# Designing a nanobody against an EthD family reductase

Target, an EthD family reductase from an Alphaproteobacteria bacterium: MTHAFVVQLHIPAEHEAEFNRVYDTEHFPMLSKVPGVRSAARYRLEHSTVPGMQRYLTIYELDSPDVMKSAAWEKAGAYGDWATNIRPLLTSRHHSVFERIA

Starting nanobody, numbered sequentially along its chain: AVQLQASGGGFVQPGGSLRLSCAASGFTSSIIVMGWFRQAPGKEREFVSAIVVNSGSTYYADSVKGRFTISRDNSKNTVYLQMNSLRAEDTATYYCAAIDVSGDAKNLWSYWGQGTQVTVSS

Structure prediction before any mutation:
């Protein structure tokens, strides 16, 4: 059964351009290629009833939660500028895993 | 497999303009980013510009911002690089490249076109 890995991120406005460049051209594609990732998509917040909701959402559909424990996942996540230059600038980061039930 | 065909290079004087094209063919449904790199003799290949297929977001190296514009024609699977205000420093072989999420997980840019030469000289 598939699972959804849900990433919600917030970053200060002065870093947003570089955050999106690195995410779109390095981090997101590298993780999307990991064996066991069935699909992936990035979203920007349009509306929320929660004040201060993170502005960026990524959803990865996985074959199992074990995908995130794989060496390939770890290596992909460390690629490029994300881990060194972007991750320290994030002000909010929530990770959730959901089991598909329908 | 995907094939990338780059064209539009040539000889131009400083201050002039050129438009490069890169047509993608084959199994293109998994391409999520297309872009341009360049390599001058004796230098490393460097990033020039990229466009995200789904959102249309564009990115540029600092050295070309305000002079170069990347765009994409979805109906033809073709990206363009409009190069204005060209300078001698822009002289290089320009390569089209694509990120394909169904490709090799170890390489970010999955496919590369043959280069097209741009020469800017008086």
């Amino acid at each position: 059964m598939t699972h959804a890995f849900v990433v919600q991120l917030h970053i200060p406005a002065e870093h947003e351009a570089e955050f999106n460049r690195v995410y779109d051209t390095e981090h997101f594609p590298m993780l999307s290629k990991v064996p066991g990732v069935r699909s992936a998509a990035r979203y920007r917040l349009e509306h929320s009833t929660v004040p201060g909701m993170q502005r960026y959402l990524t959803i990865y559909e996985l074959d199992s939660p074990d995908v995130m424990k794989s060496a390939a996942w770890e290596k992909a996540g460390a690629y490029g500028d994300w881990a060194t230059n972007i991750r320290p600038l994030l002000t909010s980061r929530h990770h959730s895993v959901f089991e598909r039930i329908a | 497999a995907v094939q990338l065909q780059a064209s539009g290079g040539g000889f131009v004087q400083p201050g002039g303009s050129l438009r490069l094209s890169c047509a993608a063919s084959g199994f293109t449904s998994s391409i999520i980013v297309m872009g341009w790199f360049r390599q001058a003799p004796g230098k490393e290949r460097e990033f020039v510009s990229a466009i995200v297929v789904n959102s249309g977001s564009t990115y540029y190296a600092d050295s070309v911002k305000g002079r170069f514009t990347i765009s994409r024609d979805n109906s033809k699977n073709t990206v363009y690089l409009q190069m204005n205000s060209l300078r001698a420093e822009d002289t290089a072989t320009y390569y089209c490249a694509a990120i394909d999420v169904s490709g090799d997980a170890k390489n970010l840019w999955s496919y590369w076109g043959q280069g097209t030469q741009v020469t800017v000289s008086s």

All structures and outcomes here are computed predictions, and none has been tested experimentally.

## 1. S57R and Y59F

Are the binder mutations S57R and Y59F favourable for binding?

Prediction: No, highly unfavourable. In the starting design, our template, CDR2 residue Tyr59 lies against target Asn20, Arg21, Asp24 and Thr25, hydrogen bonding to Asp24 and the Asn20 backbone. Binder Ser57 only grazes Asp24. The variant cannot be placed reliably on the target. Losing the tyrosine hydroxyl is a plausible cause, although the bulky arginine could contribute.

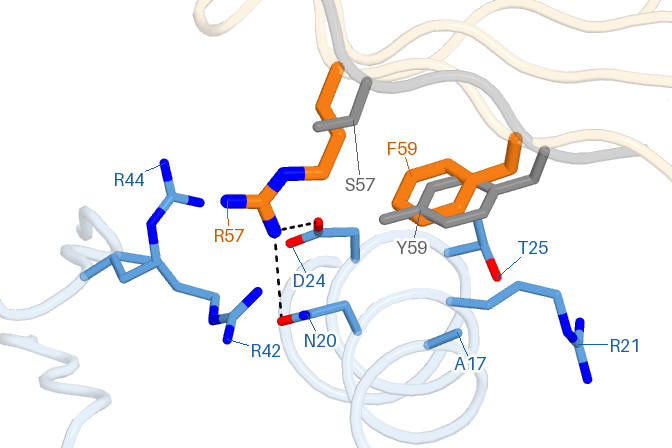
Y59F and S57R near target Asn20, Arg21, Asp24 and Thr25, with old side chains gray, new ones orange and target residues blue. Only one of the repeated predictions is pictured each time, with dashes for its possible hydrogen bonds; the description keeps to bonds found in a majority of the models.

## 2. D100K and D104Y

How do D100K and D104Y look for binding?

Prediction: Poor; binding deteriorates sharply. In the template's CDR3, Asp100 brushes target Lys33 and Asp104 bonds to it through its backbone. No dependable binding mode emerges for the variant. Removing two negative charges and adding a positive one may make the loop less hospitable to that lysine.

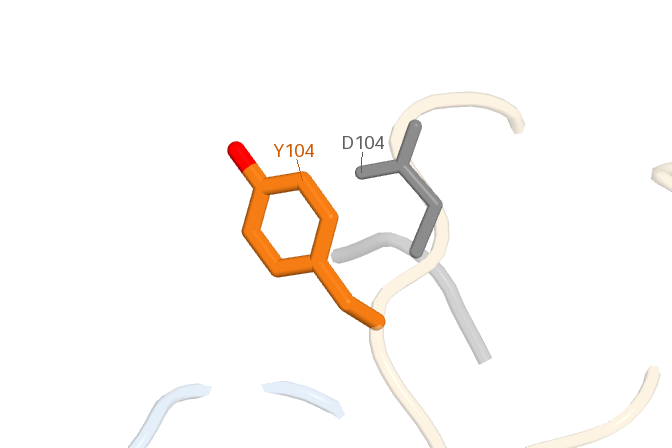
D104Y, with no target residue close enough to be drawn.

## 3. Y59N and A105W

Does the nanobody bind better with Y59N and A105W?

Prediction: No, much worse. Asparagine is probably too short to span the target helix as Tyr59 does, while tryptophan may crowd the spot where binder Ala105 meets target Lys33. The variant's position is too uncertain to check either idea.

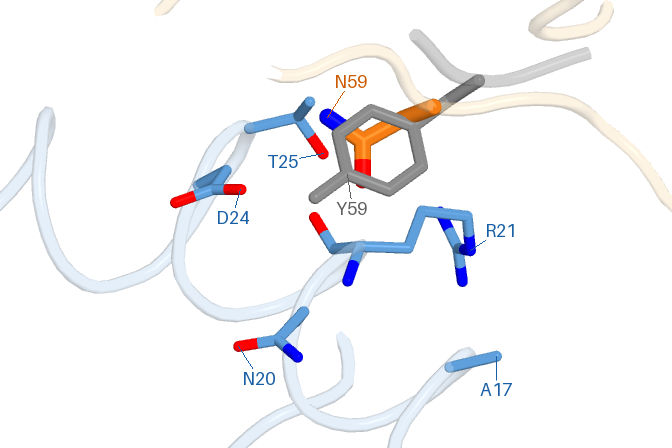
Y59N beside target Asn20, Arg21, Asp24 and Thr25.

## 4. A105L and L108I

How would you characterise the outcome of A105L and L108I?

Prediction: Severely impaired binding. Leucine at binder position 105 keeps alanine's contact with target Lys33 and adds Met30. Ile108, like Leu108 before it, sits against target Glu26, Pro29, Met30 and Tyr79, with a backbone hydrogen bond to Lys33. These contacts do not explain the loss, and the template stays unchanged.

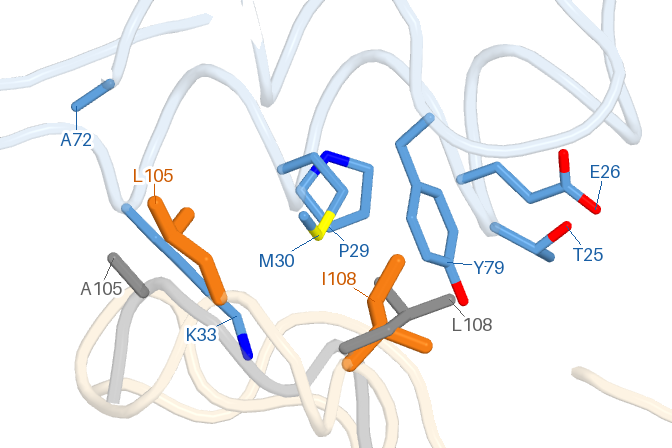
L108I and A105L among target Glu26, Pro29, Met30, Lys33 and Tyr79.

## 5. Y59T and N107V

Could you say whether Y59T with N107V is a favourable change?

Prediction: No, strongly unfavourable. Binder Asn107 holds target Lys33 through its backbone, which valine could in principle also do. Threonine, however, cannot carry its hydroxyl as far toward target Asn20 and Asp24 as Tyr59 does. That casts suspicion on Y59T, though there is no trustworthy model of this complex.

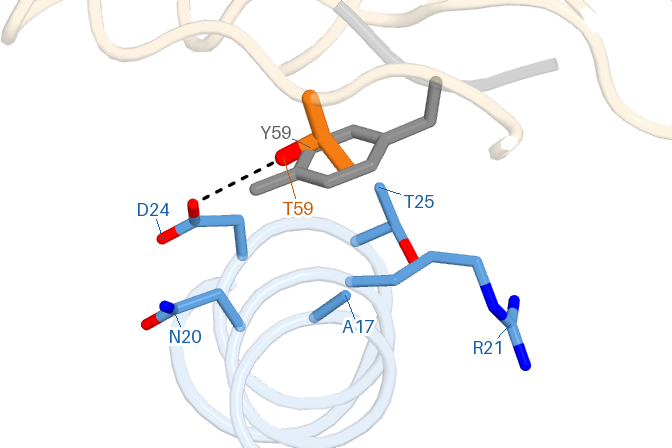
Y59T facing target Asn20, Arg21, Asp24 and Thr25.

## 6. V52L and D100N

What is the outlook for binding with V52L and D100N?

Prediction: Poor; binding falls steeply. In the template, Val52 of CDR2 rests on target Asp24, and Asp100 lies at the edge of target Lys33. The variant finds no clear placement. A longer side chain may not fit at 52, or the charge at 100 may matter more than its faint contact suggests.

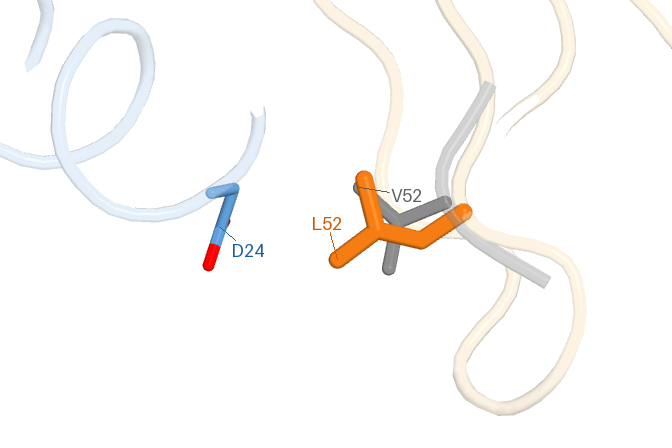
V52L next to target Asp24.

## 7. I32L and D100G

Is binding better with I32L and D100G?

Prediction: No, far worse. Ile32 in CDR1 touches target Phe28 and Pro29, whereas leucine reaches only Pro29. Gly100, like the aspartate, hardly meets target Lys33. Binder Val101 and Ala105 also lose their packing against target Ser32 and Lys33, respectively, perhaps because glycine loosens CDR3.

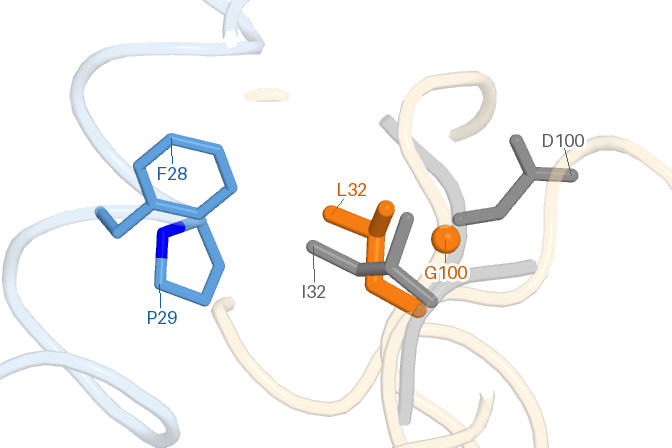
I32L and D100G with target Phe28 and Pro29.

## 8. D100Y and L108F

What binding outcome follows from D100Y and L108F?

Prediction: Greatly impaired binding. Binder Leu108 nestles among target Glu26, Pro29, Met30 and Tyr79, where a rigid phenyl ring may be too large. D100Y also removes a negative charge near target Lys33. The resulting complex is too uncertain to show its contacts.

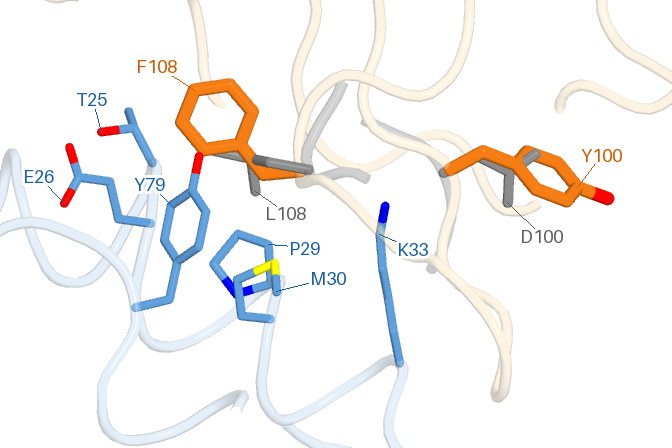
L108F and D100Y laid onto the template's pose, with target Glu26, Pro29, Met30, Lys33 and Tyr79.

## 9. Y59K and V101R

Would Y59K and V101R be favourable for binding?

Prediction: No, very unfavourable. Lysine might seem a good partner for target Asp24, but it gives up the flat ring that Tyr59 lays on the helix. Arginine replaces the compact Val101 against target Ser32 and could be repelled by neighbouring Lys33. No convincing bound arrangement results.

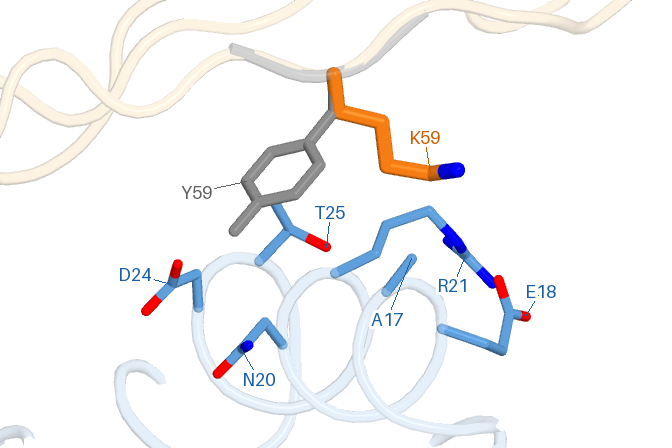
Y59K laid onto the template's pose, near target Asn20, Arg21, Asp24 and Thr25.

## 10. V101W and L108V

How does V101W with L108V look?

Prediction: Poor; binding weakens greatly. Tryptophan may be too bulky where Val101 meets target Ser32, and valine may fall short of the surface around target Met30 and Tyr79 that Leu108 covers. With no reliable structure for the variant, both remain conjecture.

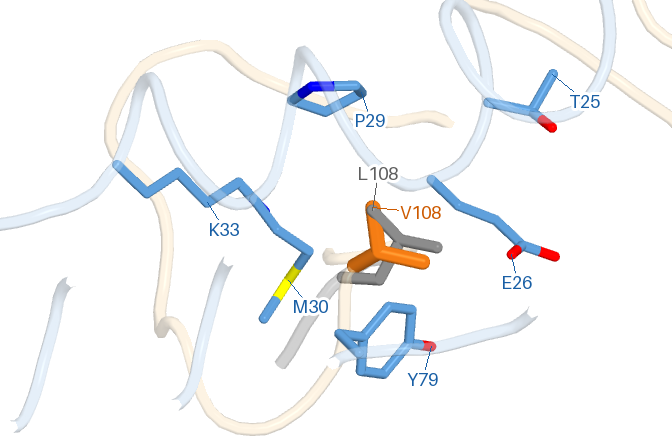
L108V opposite target Glu26, Pro29, Met30 and Tyr79.

## 11. A105S and S110D

Do A105S and S110D make the nanobody bind better?

Prediction: Yes, better. The hydrogen bond from binder Ser110 to target Lys33 becomes a salt bridge from Asp110. Ser105 leans on the same lysine as alanine did, while binder Ile32 loses touch with target Phe28. The new charge pair is the likeliest source of the gain, although neither mutation is tried alone. This variant becomes the template.

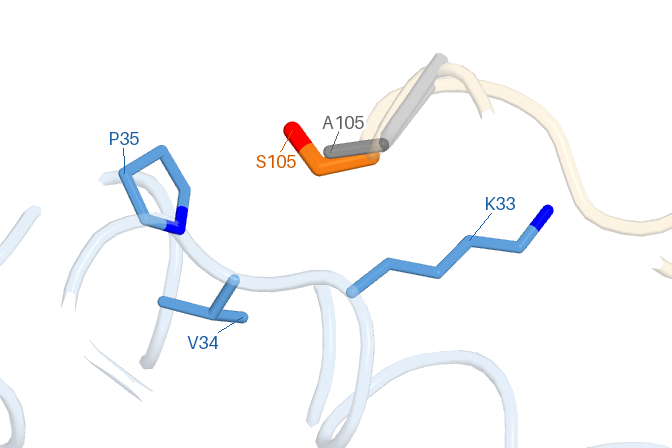
A105S beside target Lys33, Val34 and Pro35.

## 12. D104G and S105L

How would you describe the effect of D104G and S105L?

Prediction: Improved binding. Where Ser105 met only target Lys33, leucine also reaches Met30, Val34 and Ala72, a nonpolar patch suited to its hydrocarbon side chain. Asp104 only skims Lys33 in the current template, whereas Gly104 makes a backbone hydrogen bond to it. These gains apparently outweigh the contacts lost between binder Val101 and target Ser32, and binder Leu108 and target Pro29. Both mutations are carried forward.

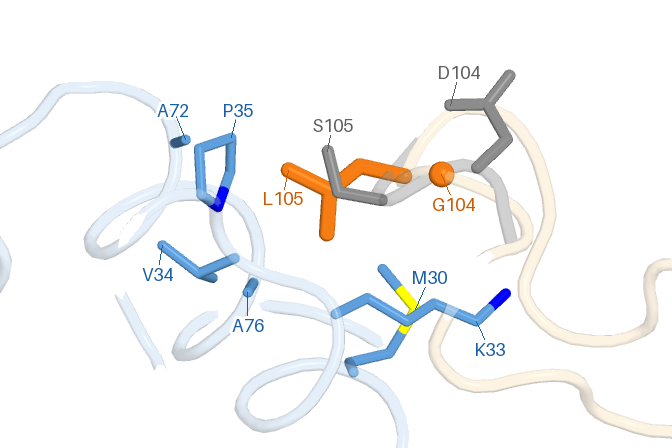
S105L and D104G with target Met30, Lys33, Val34 and Ala72.

## 13. G104D and L105M

Is G104D with L105M a favourable change?

Prediction: Neutral, neither favourable nor harmful. Asp104 keeps the backbone bond to target Lys33, and Met105 covers leucine's patch plus target Ala76. Binder Val101 and Leu108 regain target Ser32 and Pro29, respectively. The extra contacts bring no clear benefit, possibly because flexible methionine costs more to hold still. The template retains Gly104 and Leu105.

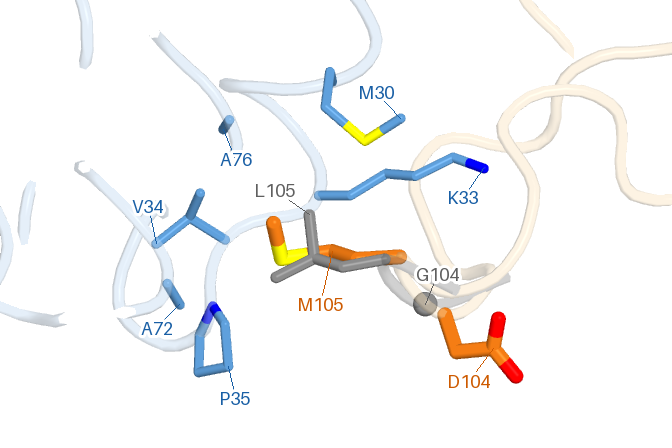
L105M and G104D with target Met30, Lys33, Val34, Ala72 and Ala76.

## 14. G103K and N107R

How do G103K and N107R look for binding?

Prediction: Promising; binding improves. Gly103 had no stable contact, and Lys103 only brushes target Lys33. Arg107 keeps the backbone bond that asparagine made to that lysine. Elsewhere, binder Ile32 recovers target Phe28, and binder Val101 recovers target Ser32. The new side chains' own contacts do not explain the gain, which may come from a shift in loop shape. Both mutations join the template.

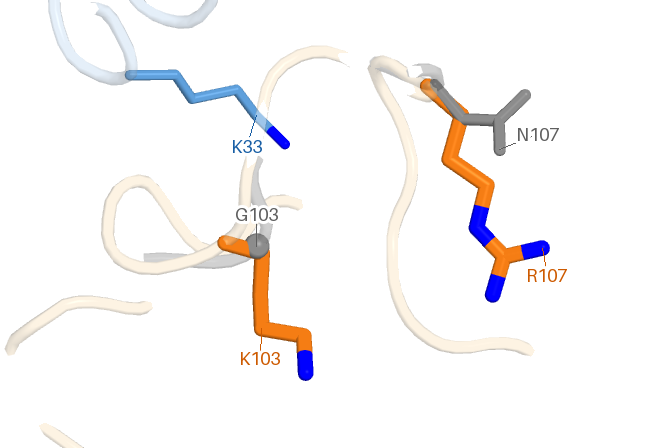
N107R and G103K around target Lys33.

## 15. L105P and L108T

Does the nanobody bind better with L105P and L108T?

Prediction: No, worse. Pro105 keeps target Lys33 and Val34 and adds Pro35, but gives up Met30 and Ala72. Thr108 retains the backbone bond to Lys33 and both touches and hydrogen bonds to target Tyr79, yet leaves Glu26, Pro29 and Met30. Binder Gly104 loses its bond to Lys33, and target Thr25 now meets binder Ile99 instead of Tyr59. The new polar bond probably cannot repay the lost nonpolar packing, and neither mutation is kept.

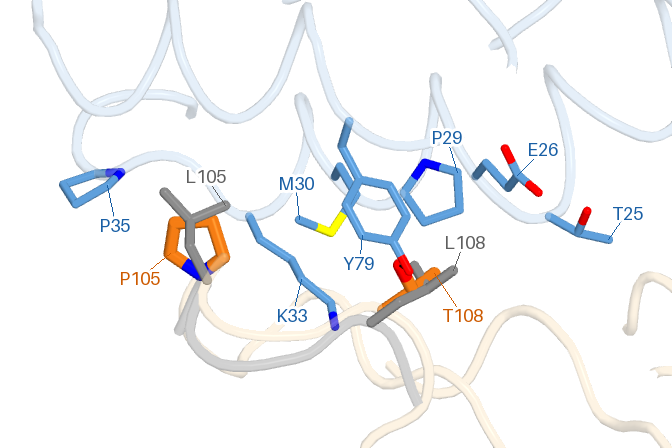
L108T and L105P among target Glu26, Pro29, Met30, Lys33, Pro35 and Tyr79.

## 16. G104R and L108I

How would you characterise binding with G104R and L108I?

Prediction: Severely impaired. Arg104 loses glycine's backbone bond to target Lys33 and scarcely contacts it. Ile108 preserves leucine's contacts except for target Pro29. L108I also appears in variant 4, so branching next to the backbone may suit this position poorly, but each time another mutation could share the blame. The template stands.

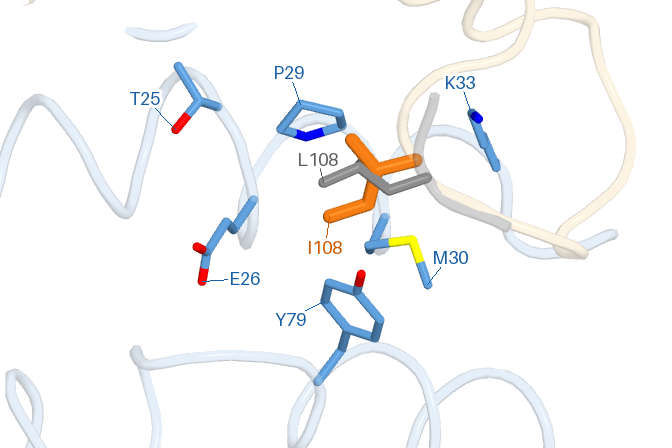
L108I beside target Glu26, Pro29, Met30, Lys33 and Tyr79.

## The final design and what the target wants

The best design is variant 14: AVQLQASGGGFVQPGGSLRLSCAASGFTSSIIVMGWFRQAPGKEREFVSAIVVNSGSTYYADSVKGRFTISRDNSKNTVYLQMNSLRAEDTATYYCAAIDVSKGLKRLWDYWGQGTQVTVSS

It carries G103K, D104G, A105L, N107R and S110D, all in CDR3. It is predicted to bind far better than the starting nanobody, and its interface is modelled with confidence.

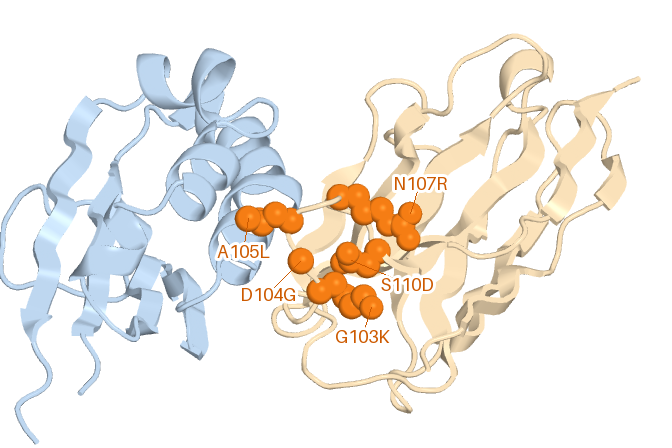
The final complex, with the target pale blue, the binder pale orange and side chains that differ from the start as orange spheres.

The predictions favour a binder that surrounds target Lys33, with backbone hydrogen bonds from positions 104, 107 and 108 and a salt bridge from Asp110. They also favour nonpolar cover around target Met30, supplied by leucine at 108 and leucine or methionine at 105. Glycine or aspartate serves at 104, and long basic side chains are accommodated at 103 and 107.

Along the target stretch from Asn20 to Ser32, the favoured designs keep binder Tyr59, with both ring and hydroxyl, and the aliphatic Ile32, Val52, Ile99 and Val101.

The predictions argue against replacing binder Tyr59, Leu108 or Asp100, even conservatively, since every variant that does so fares worse. Bulky residues at 101, arginine at 104, and proline or tryptophan at 105 also look risky. Because all mutations come in pairs, these preferences for individual positions remain inferences.